The target was peptide-methionine (R)-S-oxide reductase, an enzyme that repairs oxidized methionine in proteins. The chain used, possibly a single domain, was: MSGKDQVMDQEAARRSEEEWRHCLLPQAYRVLREHGTERPGSSPLNGEKRAGTYHCAGCGAPLFDSVTKFESGTGWPSFFRPVEGAVATTTDRAHGMVRTEVHCASCHGHLGHVFPDGPPPTGMRFCMNGVALRFEPAPDQPAG

The binder was a nanobody, numbered here sequentially rather than by an antibody scheme, and it began as: EVQLVESGGGLVQAGGSLRLSCVASGINFELNLQAWYRQPPGNERDWVATIFGEKPNYADSVKGRFTVSRDNAKNTLYLQMNSLEPEDTATYYCWDLTHQIWGQGTLVTVSS

Predicted structure:
Amino acid sequence: MSGKDQVMDQEAARRSEEEWRHCLLPQAYRVLREHGTERPGSSPLNGEKRAGTYHCAGCGAPLFDSVTKFESGTGWPSFFRPVEGAVATTTDRAHGMVRTEVHCASCHGHLGHVFPDGPPPTGMRFCMNGVALRFEPAPDQPAG
Amino acid sequence: EVQLVESGGGLVQAGGSLRLSCVASGINFELNLQAWYRQPPGNERDWVATIFGEKPNYADSVKGRFTVSRDNAKNTLYLQMNSLEPEDTATYYCWDLTHQIWGQGTLVTVSS
């Protein structure tokens, strides 16, 4: 039944922690489900410059377009704008700091934080853990 | 019902000042990111300022002249605009990250 496929995509938010452990690499699980932070500089996505889309490593939802990616100098993949509606935020008061936590709106997996020190056109820096993202290069296109 | 309403725009002479307000209803500004944008006549919308907590960020063209602030008790975002120049003429919009919504805008016209 074709209508059931869309309901099954929403089942990611109801996945048990045991199911998540089986379908995620351990580092991705620690970030998406346990609110971990990868070491700065550790993600190969820091150097990724190809056109494409960054998806949630948990549920596959598109989160960021490559056109919004920029070099922040922080050692984490950084974006100035998410795909509309793709992320949600909460206030994070951990470790004596107040930060804005960013998570996938579809599966609620933790992605990282957003800061007000980013570049035009938004002034924002979405500072994402690379292990929480999966890059999909744009399809090969004729020259141009 | 989530809504942002800007006010405080008007006609002002170059060198003058205005304070814009953005009152939110149905959402809570506290500890979230908000921003001001502006759309000059016949141009695209440009970023002006972003704020989270006590930390503002400004476009280069307005640094030192504009100040963004927030009154959480009144759920209101402000933009204090000083030393206005004719190129500051625009419709000014407030924006909220959490709901990714825009206000309807308030027109600022700076005459020479």

The site combined the target's strand residues around T91 and T100 with a loop rich in proline and glycine, running from P116 to M124. Binder W47 lay along target P120 to G123, while the three CDRs reached the loop and its surroundings. All structures and binding outcomes were computed predictions, not measurements.

## Candidate 1: L33Y and F52I

In the starting binder, L33 packed against target P116 and M124, and F52 against target V98, R99, T100 and P116. Together, L33Y and F52I were expected to weaken binding greatly. No reliable pose emerged. Tyrosine may have been too bulky for the leucine's place, but the edits could not be judged separately.

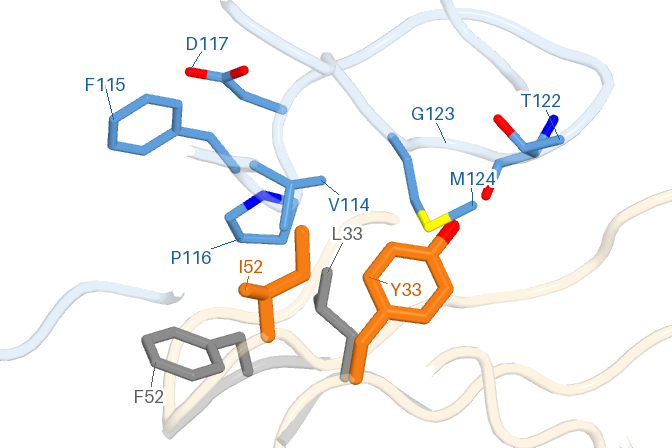
L33Y and F52I are laid onto the earlier pose near target P116 and M124, with old side chains gray, new ones orange and target residues blue. Throughout, dashed lines are the polar contacts of just the one model drawn; the discussion ignores those that don't recur across predictions.

## Candidate 2: L31W and L33Y

Binder L31 rested on target T91, and L33 on target P116 and M124. With L31W and L33Y present, the predicted hold loosened sharply. The binder again found no dependable placement. The shared L33Y drew suspicion, although it was never tested alone.

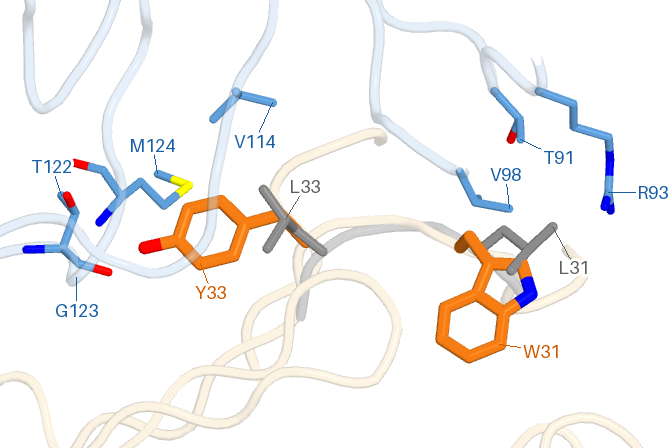
L31W and L33Y are laid onto the earlier pose near target T91, V114 and M124.

## Candidate 3: T50S, N57R and W95V

Binder T50 touched target P116 and hydrogen-bonded to the target's T122 backbone. Binder N57 bonded to the backbone of target P116, G118 and G123, and W95 lay against target M124. In the prediction, T50S, N57R and W95V strongly disfavored complex formation. The pose was uncertain, perhaps because three supports of one target loop had changed at once.

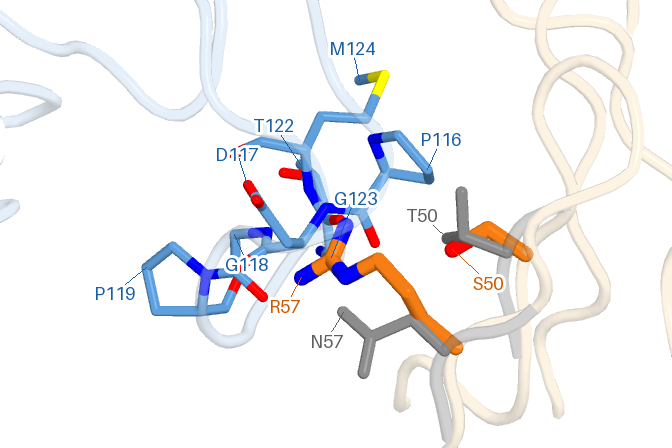
T50S and N57R are laid onto the earlier pose beside target P116, G118, T122 and G123.

## Candidate 4: L31N and N57S

Binder L31 contacted target T91, while N57 held the backbone of the target loop. L31N with N57S was expected to make binding much weaker. No credible pose remained. Serine is shorter than asparagine and lacks its amide, so it probably could not bridge the same backbone groups, though L31N may also have contributed.

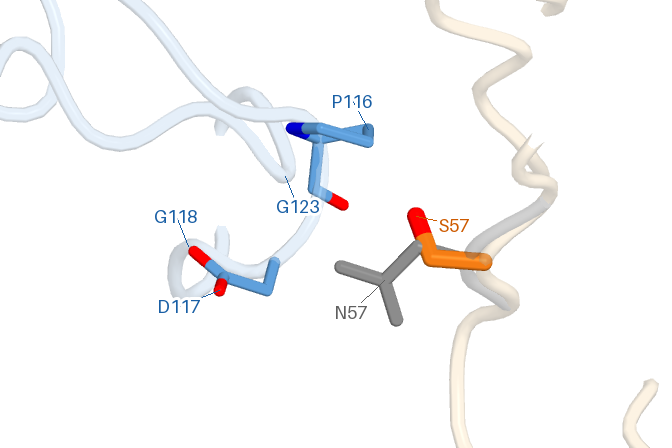
N57S is laid onto the earlier pose beside target P116, G118 and G123.

## Candidate 5: F52V and G53T

Binder F52 spanned target V98 to T100 and P116, whereas G53 made no lasting contact. With F52V and G53T, the modelled hold tightened greatly, and this became the running best.

The pose shifted, and binder L33 and T50 left target P116. The new V52 packed against target V114, F115 and P116, while T53 touched target V98 and hydrogen-bonded to target T100. The pair seemed to divide the work, with valine fitting a nonpolar patch and threonine supplying a hydroxyl to the neighboring strand. Neither could be credited alone.

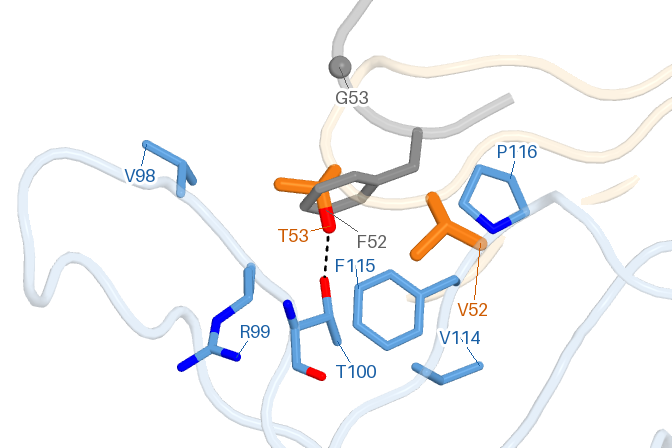
F52V and G53T are shown with target V98, T100, V114, F115 and P116.

## Candidate 6: Q34P

Binder Q34, in CDR1, had no consistent contact with the target. Q34P favored complex formation in the prediction and joined the running best. The proline made no steady contact either, so contacts did not explain the gain. Its ring might have restrained the backbone next to binder L33.

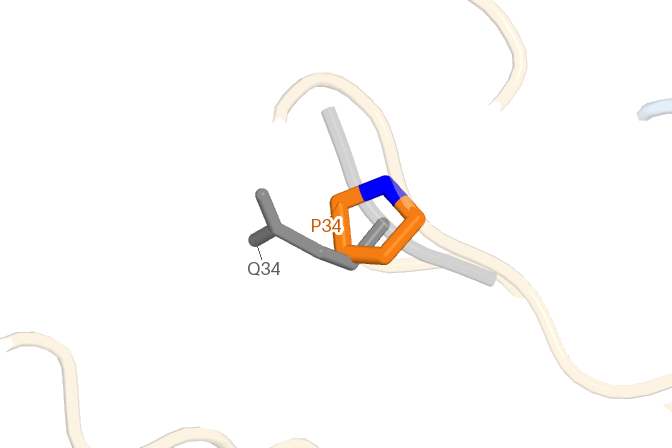
Q34P is shown with no target residue close enough to be drawn.

## Candidate 7: L33R, T53L and L97F

Binder L33 now packed against target V114, M124 and F126, and L97 against target P82, M124 and F126. Binder T53 touched target V98 and R99 and bonded to both side chain and backbone of target T100. L33R, T53L and L97F were expected to weaken binding severely. The pose became unreliable. A charge amid nonpolar residues, a lost hydroxyl or an oversized ring could each have been responsible.

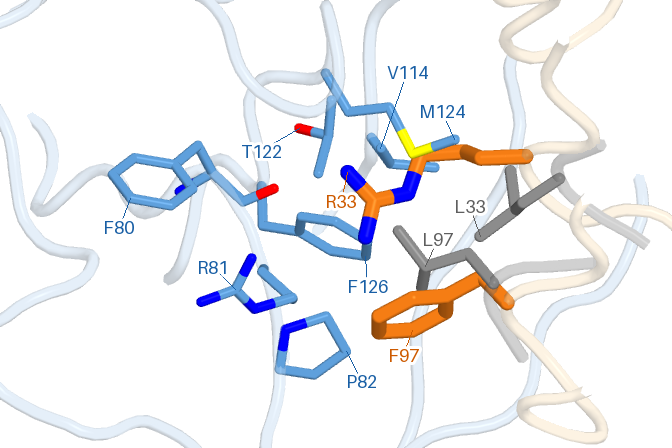
L33R and L97F are laid onto the earlier pose near target P82, V114, M124 and F126.

## Candidate 8: Q100R

Binder Q100, in CDR3, leaned on target E84. With Q100R alone, the predicted hold became far looser. No trustworthy pose was found, although arginine might seem a natural partner for glutamate. Its length, or repulsion from nearby target R81, may have outweighed that attraction.

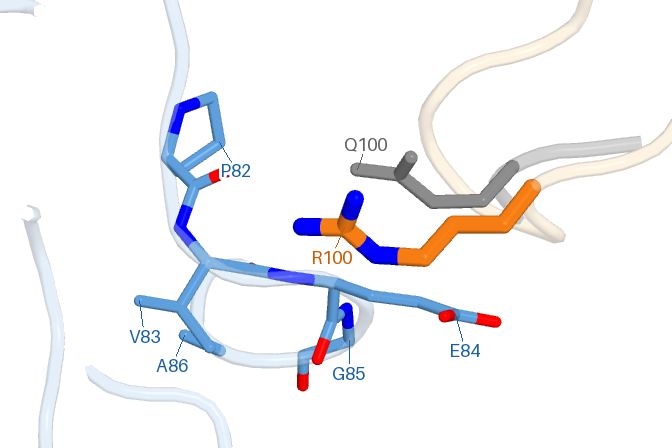
Q100R is laid onto the earlier pose near target P82, E84 and G85.

## Candidate 9: N32Y, T53N and Q100N

Binder N32 hydrogen-bonded to target T89, T53 bonded to target T100, and Q100 touched target E84. N32Y, T53N and Q100N left predicted complex formation about the same, and none was retained.

Binder N100 gained a hydrogen bond to target E84, while Y32 lost hold of target T89. Binder N53 kept target V98 and one bond to target T100, but not the backbone bond, and V52 left target F115. Gains and losses may have cancelled.

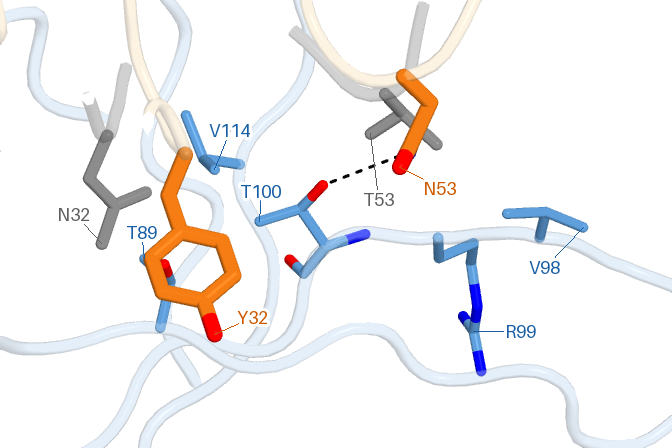
N32Y and T53N are shown with target T89, V98 and T100.

## Candidate 10: T50D

Binder T50 bonded to the backbone of target T122 and packed against target M124. T50D was expected to weaken binding greatly. The complex had no convincing pose. Aspartate lacks threonine's hydroxyl donor and methyl group, and it probably put a poorly solvated charge against the loop.

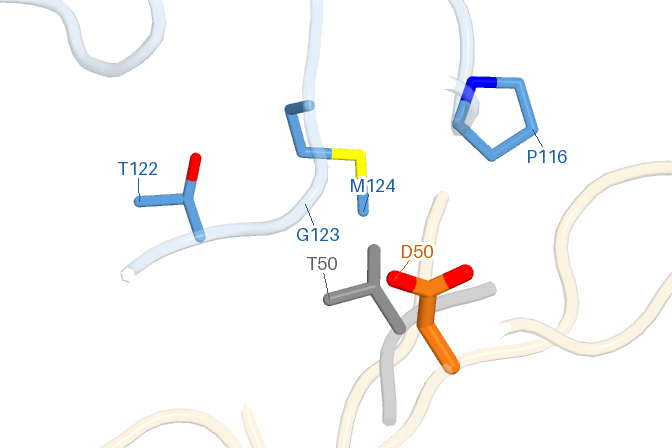
T50D is shown with target P116, T122, G123 and M124.

## Candidate 11: P56L

Binder P56 only grazed target P116. With P56L in place, the modelled hold loosened sharply. Leucine remained just as peripheral. Binder K55 gained contact with target P116, but L33 lost target M124 and F126, and T53 lost target R99. These remote losses suggested that proline had shaped CDR2 and thereby helped seat the binder.

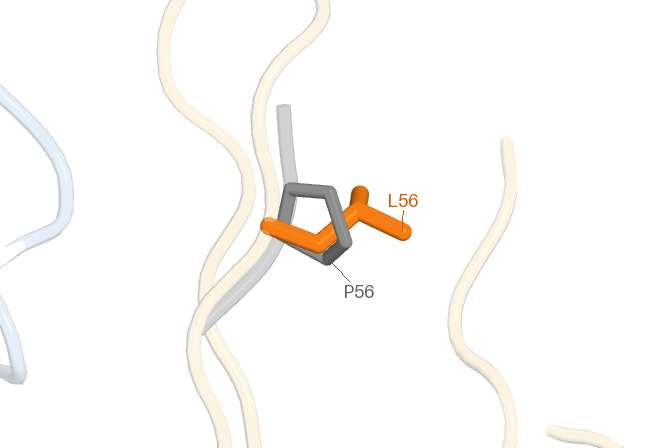
P56L is shown with no target residue within drawing range.

## Candidate 12: K55R and N57Y

Binder K55 brushed target P116, while N57 made its backbone bonds to the target loop. K55R and N57Y strongly disfavored the predicted complex. No pose could be trusted. As with arginine and serine at position 57, loss of the compact amide was a plausible cause, but each replacement came with other edits.

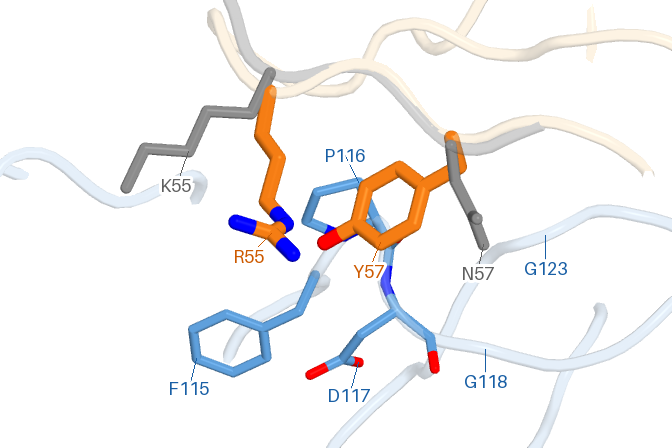
K55R and N57Y are laid onto the earlier pose beside target P116, G118 and G123.

## Candidate 13: T98L, H99K and Q100N

Binder T98 and H99 had no stable target contacts, and Q100 lay against target E84. T98L, H99K and Q100N were expected to improve binding, and all three entered the running best.

Binder N100 hydrogen-bonded to target R81 and E84, consistent with an amide's ability to both accept and donate. Binder L98 skimmed target G85, V87 and T89, and K99 only grazed target E84. The bond to target T89 passed from binder N32 to the backbone of L31. Q100N offered the clearest new contacts, yet it had also appeared in the neutral candidate 9, so the credit stayed with the set.

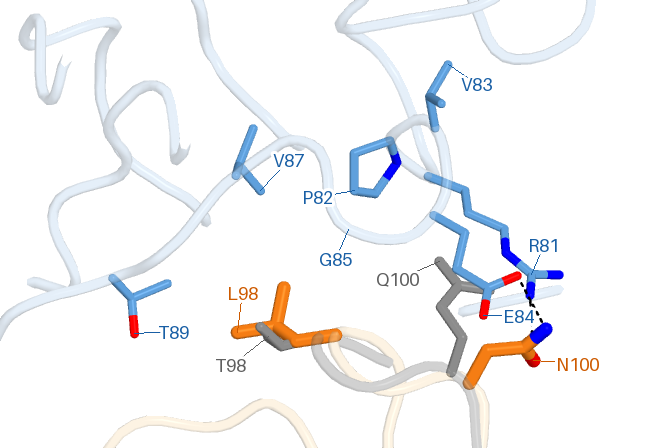
T98L and Q100N are shown with target R81, E84, G85, V87 and T89.

## Candidate 14: L31S, V52W and P56V

Binder L31 bonded through its backbone to target T89, V52 packed against target V114 to P116 and M124, and P56 grazed target P116. With L31S, V52W and P56V, the predicted hold was much looser.

Binder S31 kept the backbone bond, and V56 made no steady contact. W52 left target V114 and F115 for V98 to T100, bonding to the last, while binder T53 lost its bonds to that residue. The large ring seemed to displace its neighbor, though losing the proline may also have mattered.

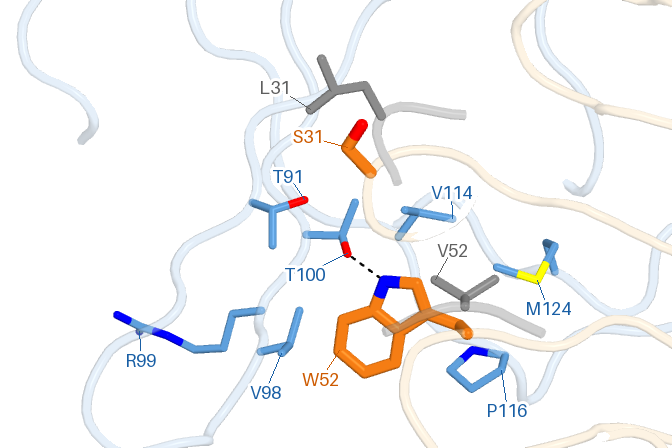
L31S and V52W are shown with target T91, V98, T100, P116 and M124.

## Candidate 15: V52W

Binder V52 sat against target V114, F115, P116 and M124. By itself, V52W strongly disfavored complex formation in the model. No well-defined pose survived. Tryptophan was thus sufficient for a large predicted loss, probably because it overfilled the space beside binder T53.

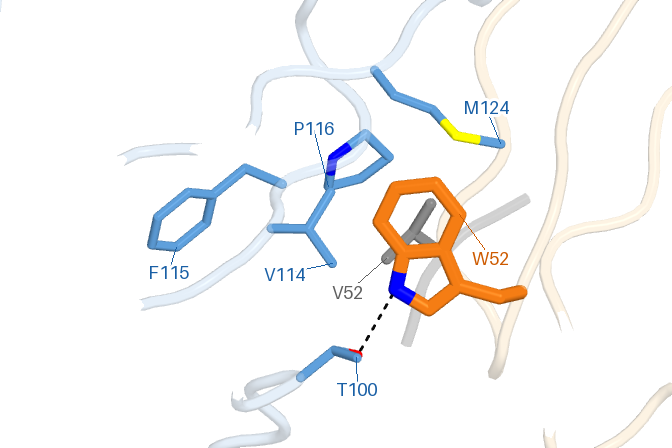
V52W is shown with target T100, V114, F115, P116 and M124.

## Candidate 16: L33G, T53I and L97F

Binder L33 and L97 shared target M124 and F126, and T53 bonded to target T100. L33G, T53I and L97F were expected to weaken binding greatly. The binder's placement was uncertain. Glycine removed a packing side chain, isoleucine kept threonine's branching without its hydroxyl, and phenylalanine added bulk. Any of these could have contributed.

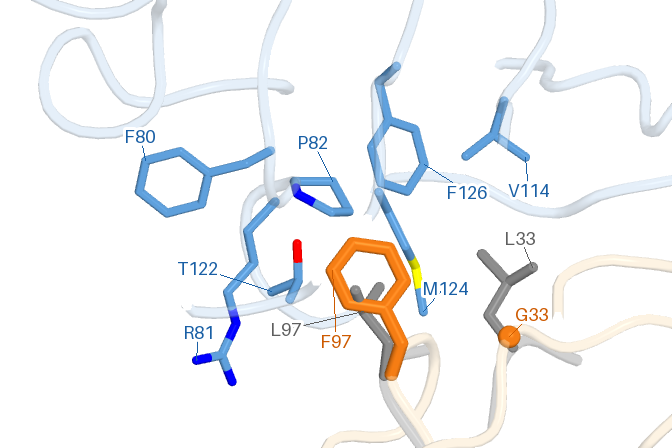
L33G and L97F are laid onto the earlier pose near target P82, V114, M124 and F126.

## Candidate 17: L31F, N32V and V52M

Binder L31 bonded through its backbone to target T89, which N32 only brushed, and V52 covered target V114 to P116 and M124. With L31F, N32V and V52M, the modelled hold loosened.

Binder F31 lost the bond, although V32 and L98 packed against target T89. Binder M52 exchanged target M124 for T100, while T53 lost its packing and its backbone bond there. As with tryptophan, a longer residue at 52 may have crowded its neighbor.

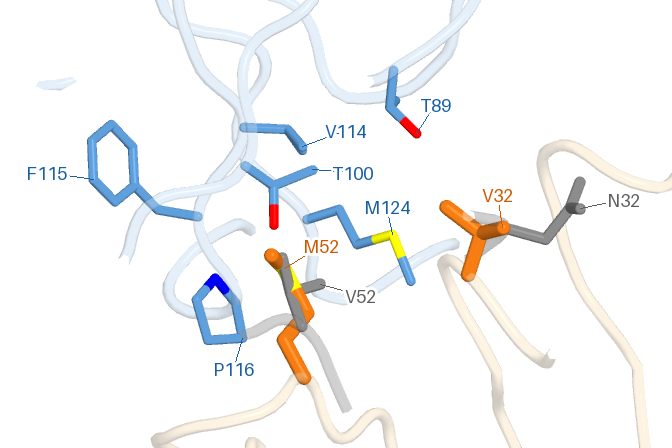
N32V and V52M are shown with target T89, T100, V114 and P116.

## Candidate 18: L33I and L97Y

Binder L33 packed against target V114, M124 and F126, and L97 against target P82, T122, M124 and F126. L33I and L97Y strongly disfavored the predicted complex.

Binder Y97 gained a bond to the backbone of target T122 but left target P82, and W95 lost target T122. Both edited residues lost target F126. One new hydrogen bond apparently could not replace the leucines' close fit.

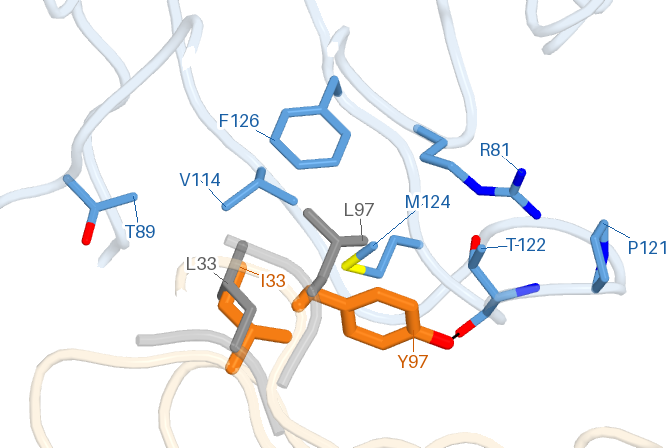
L33I and L97Y are shown with target V114, T122, M124 and F126.

## What the predictions favored

The overall best was candidate 13, predicted to bind far better than the start. It carried Q34P, F52V, G53T, T98L, H99K and Q100N: EVQLVESGGGLVQAGGSLRLSCVASGINFELNLPAWYRQPPGNERDWVATIVTEKPNYADSVKGRFTVSRDNAKNTLYLQMNSLEPEDTATYYCWDLLKNIWGQGTLVTVSS

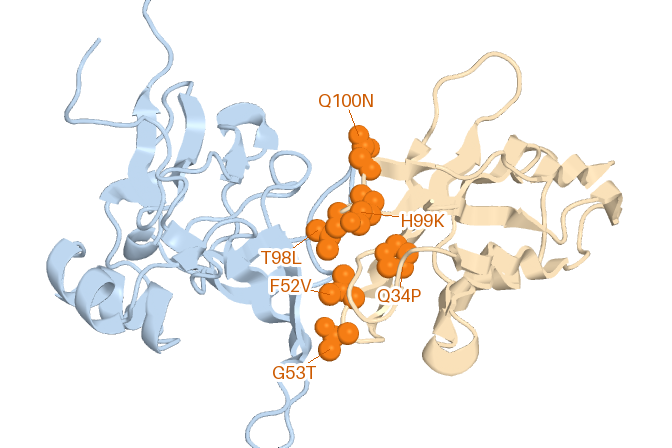
The whole final complex is shown with the target pale blue, the binder pale orange and side chains that differ from the start as orange spheres.

The predictions favored compact aliphatic side chains on the target's nonpolar patch: binder L33 and L97 on target M124 and F126, and V52 on target V114 to P116. The target loop offered backbone hydrogen bonds to binder Y37, W47, T50 and N57, with W47 and W95 adding aromatic packing. At the edges, small, neutral polar residues were preferred, namely T53 against target T100 and N100 against target R81 and E84. Prolines at binder 34 and 56 were favored despite little or no contact, perhaps for backbone shape.

The clearest things to avoid, each predicted from a single edit, were aspartate at binder 50, tryptophan at 52, leucine at 56 and arginine at 100. Replacing binder L33, N57 or L97, or putting a nonpolar residue at 53, also accompanied large predicted losses, though only in combination with other edits.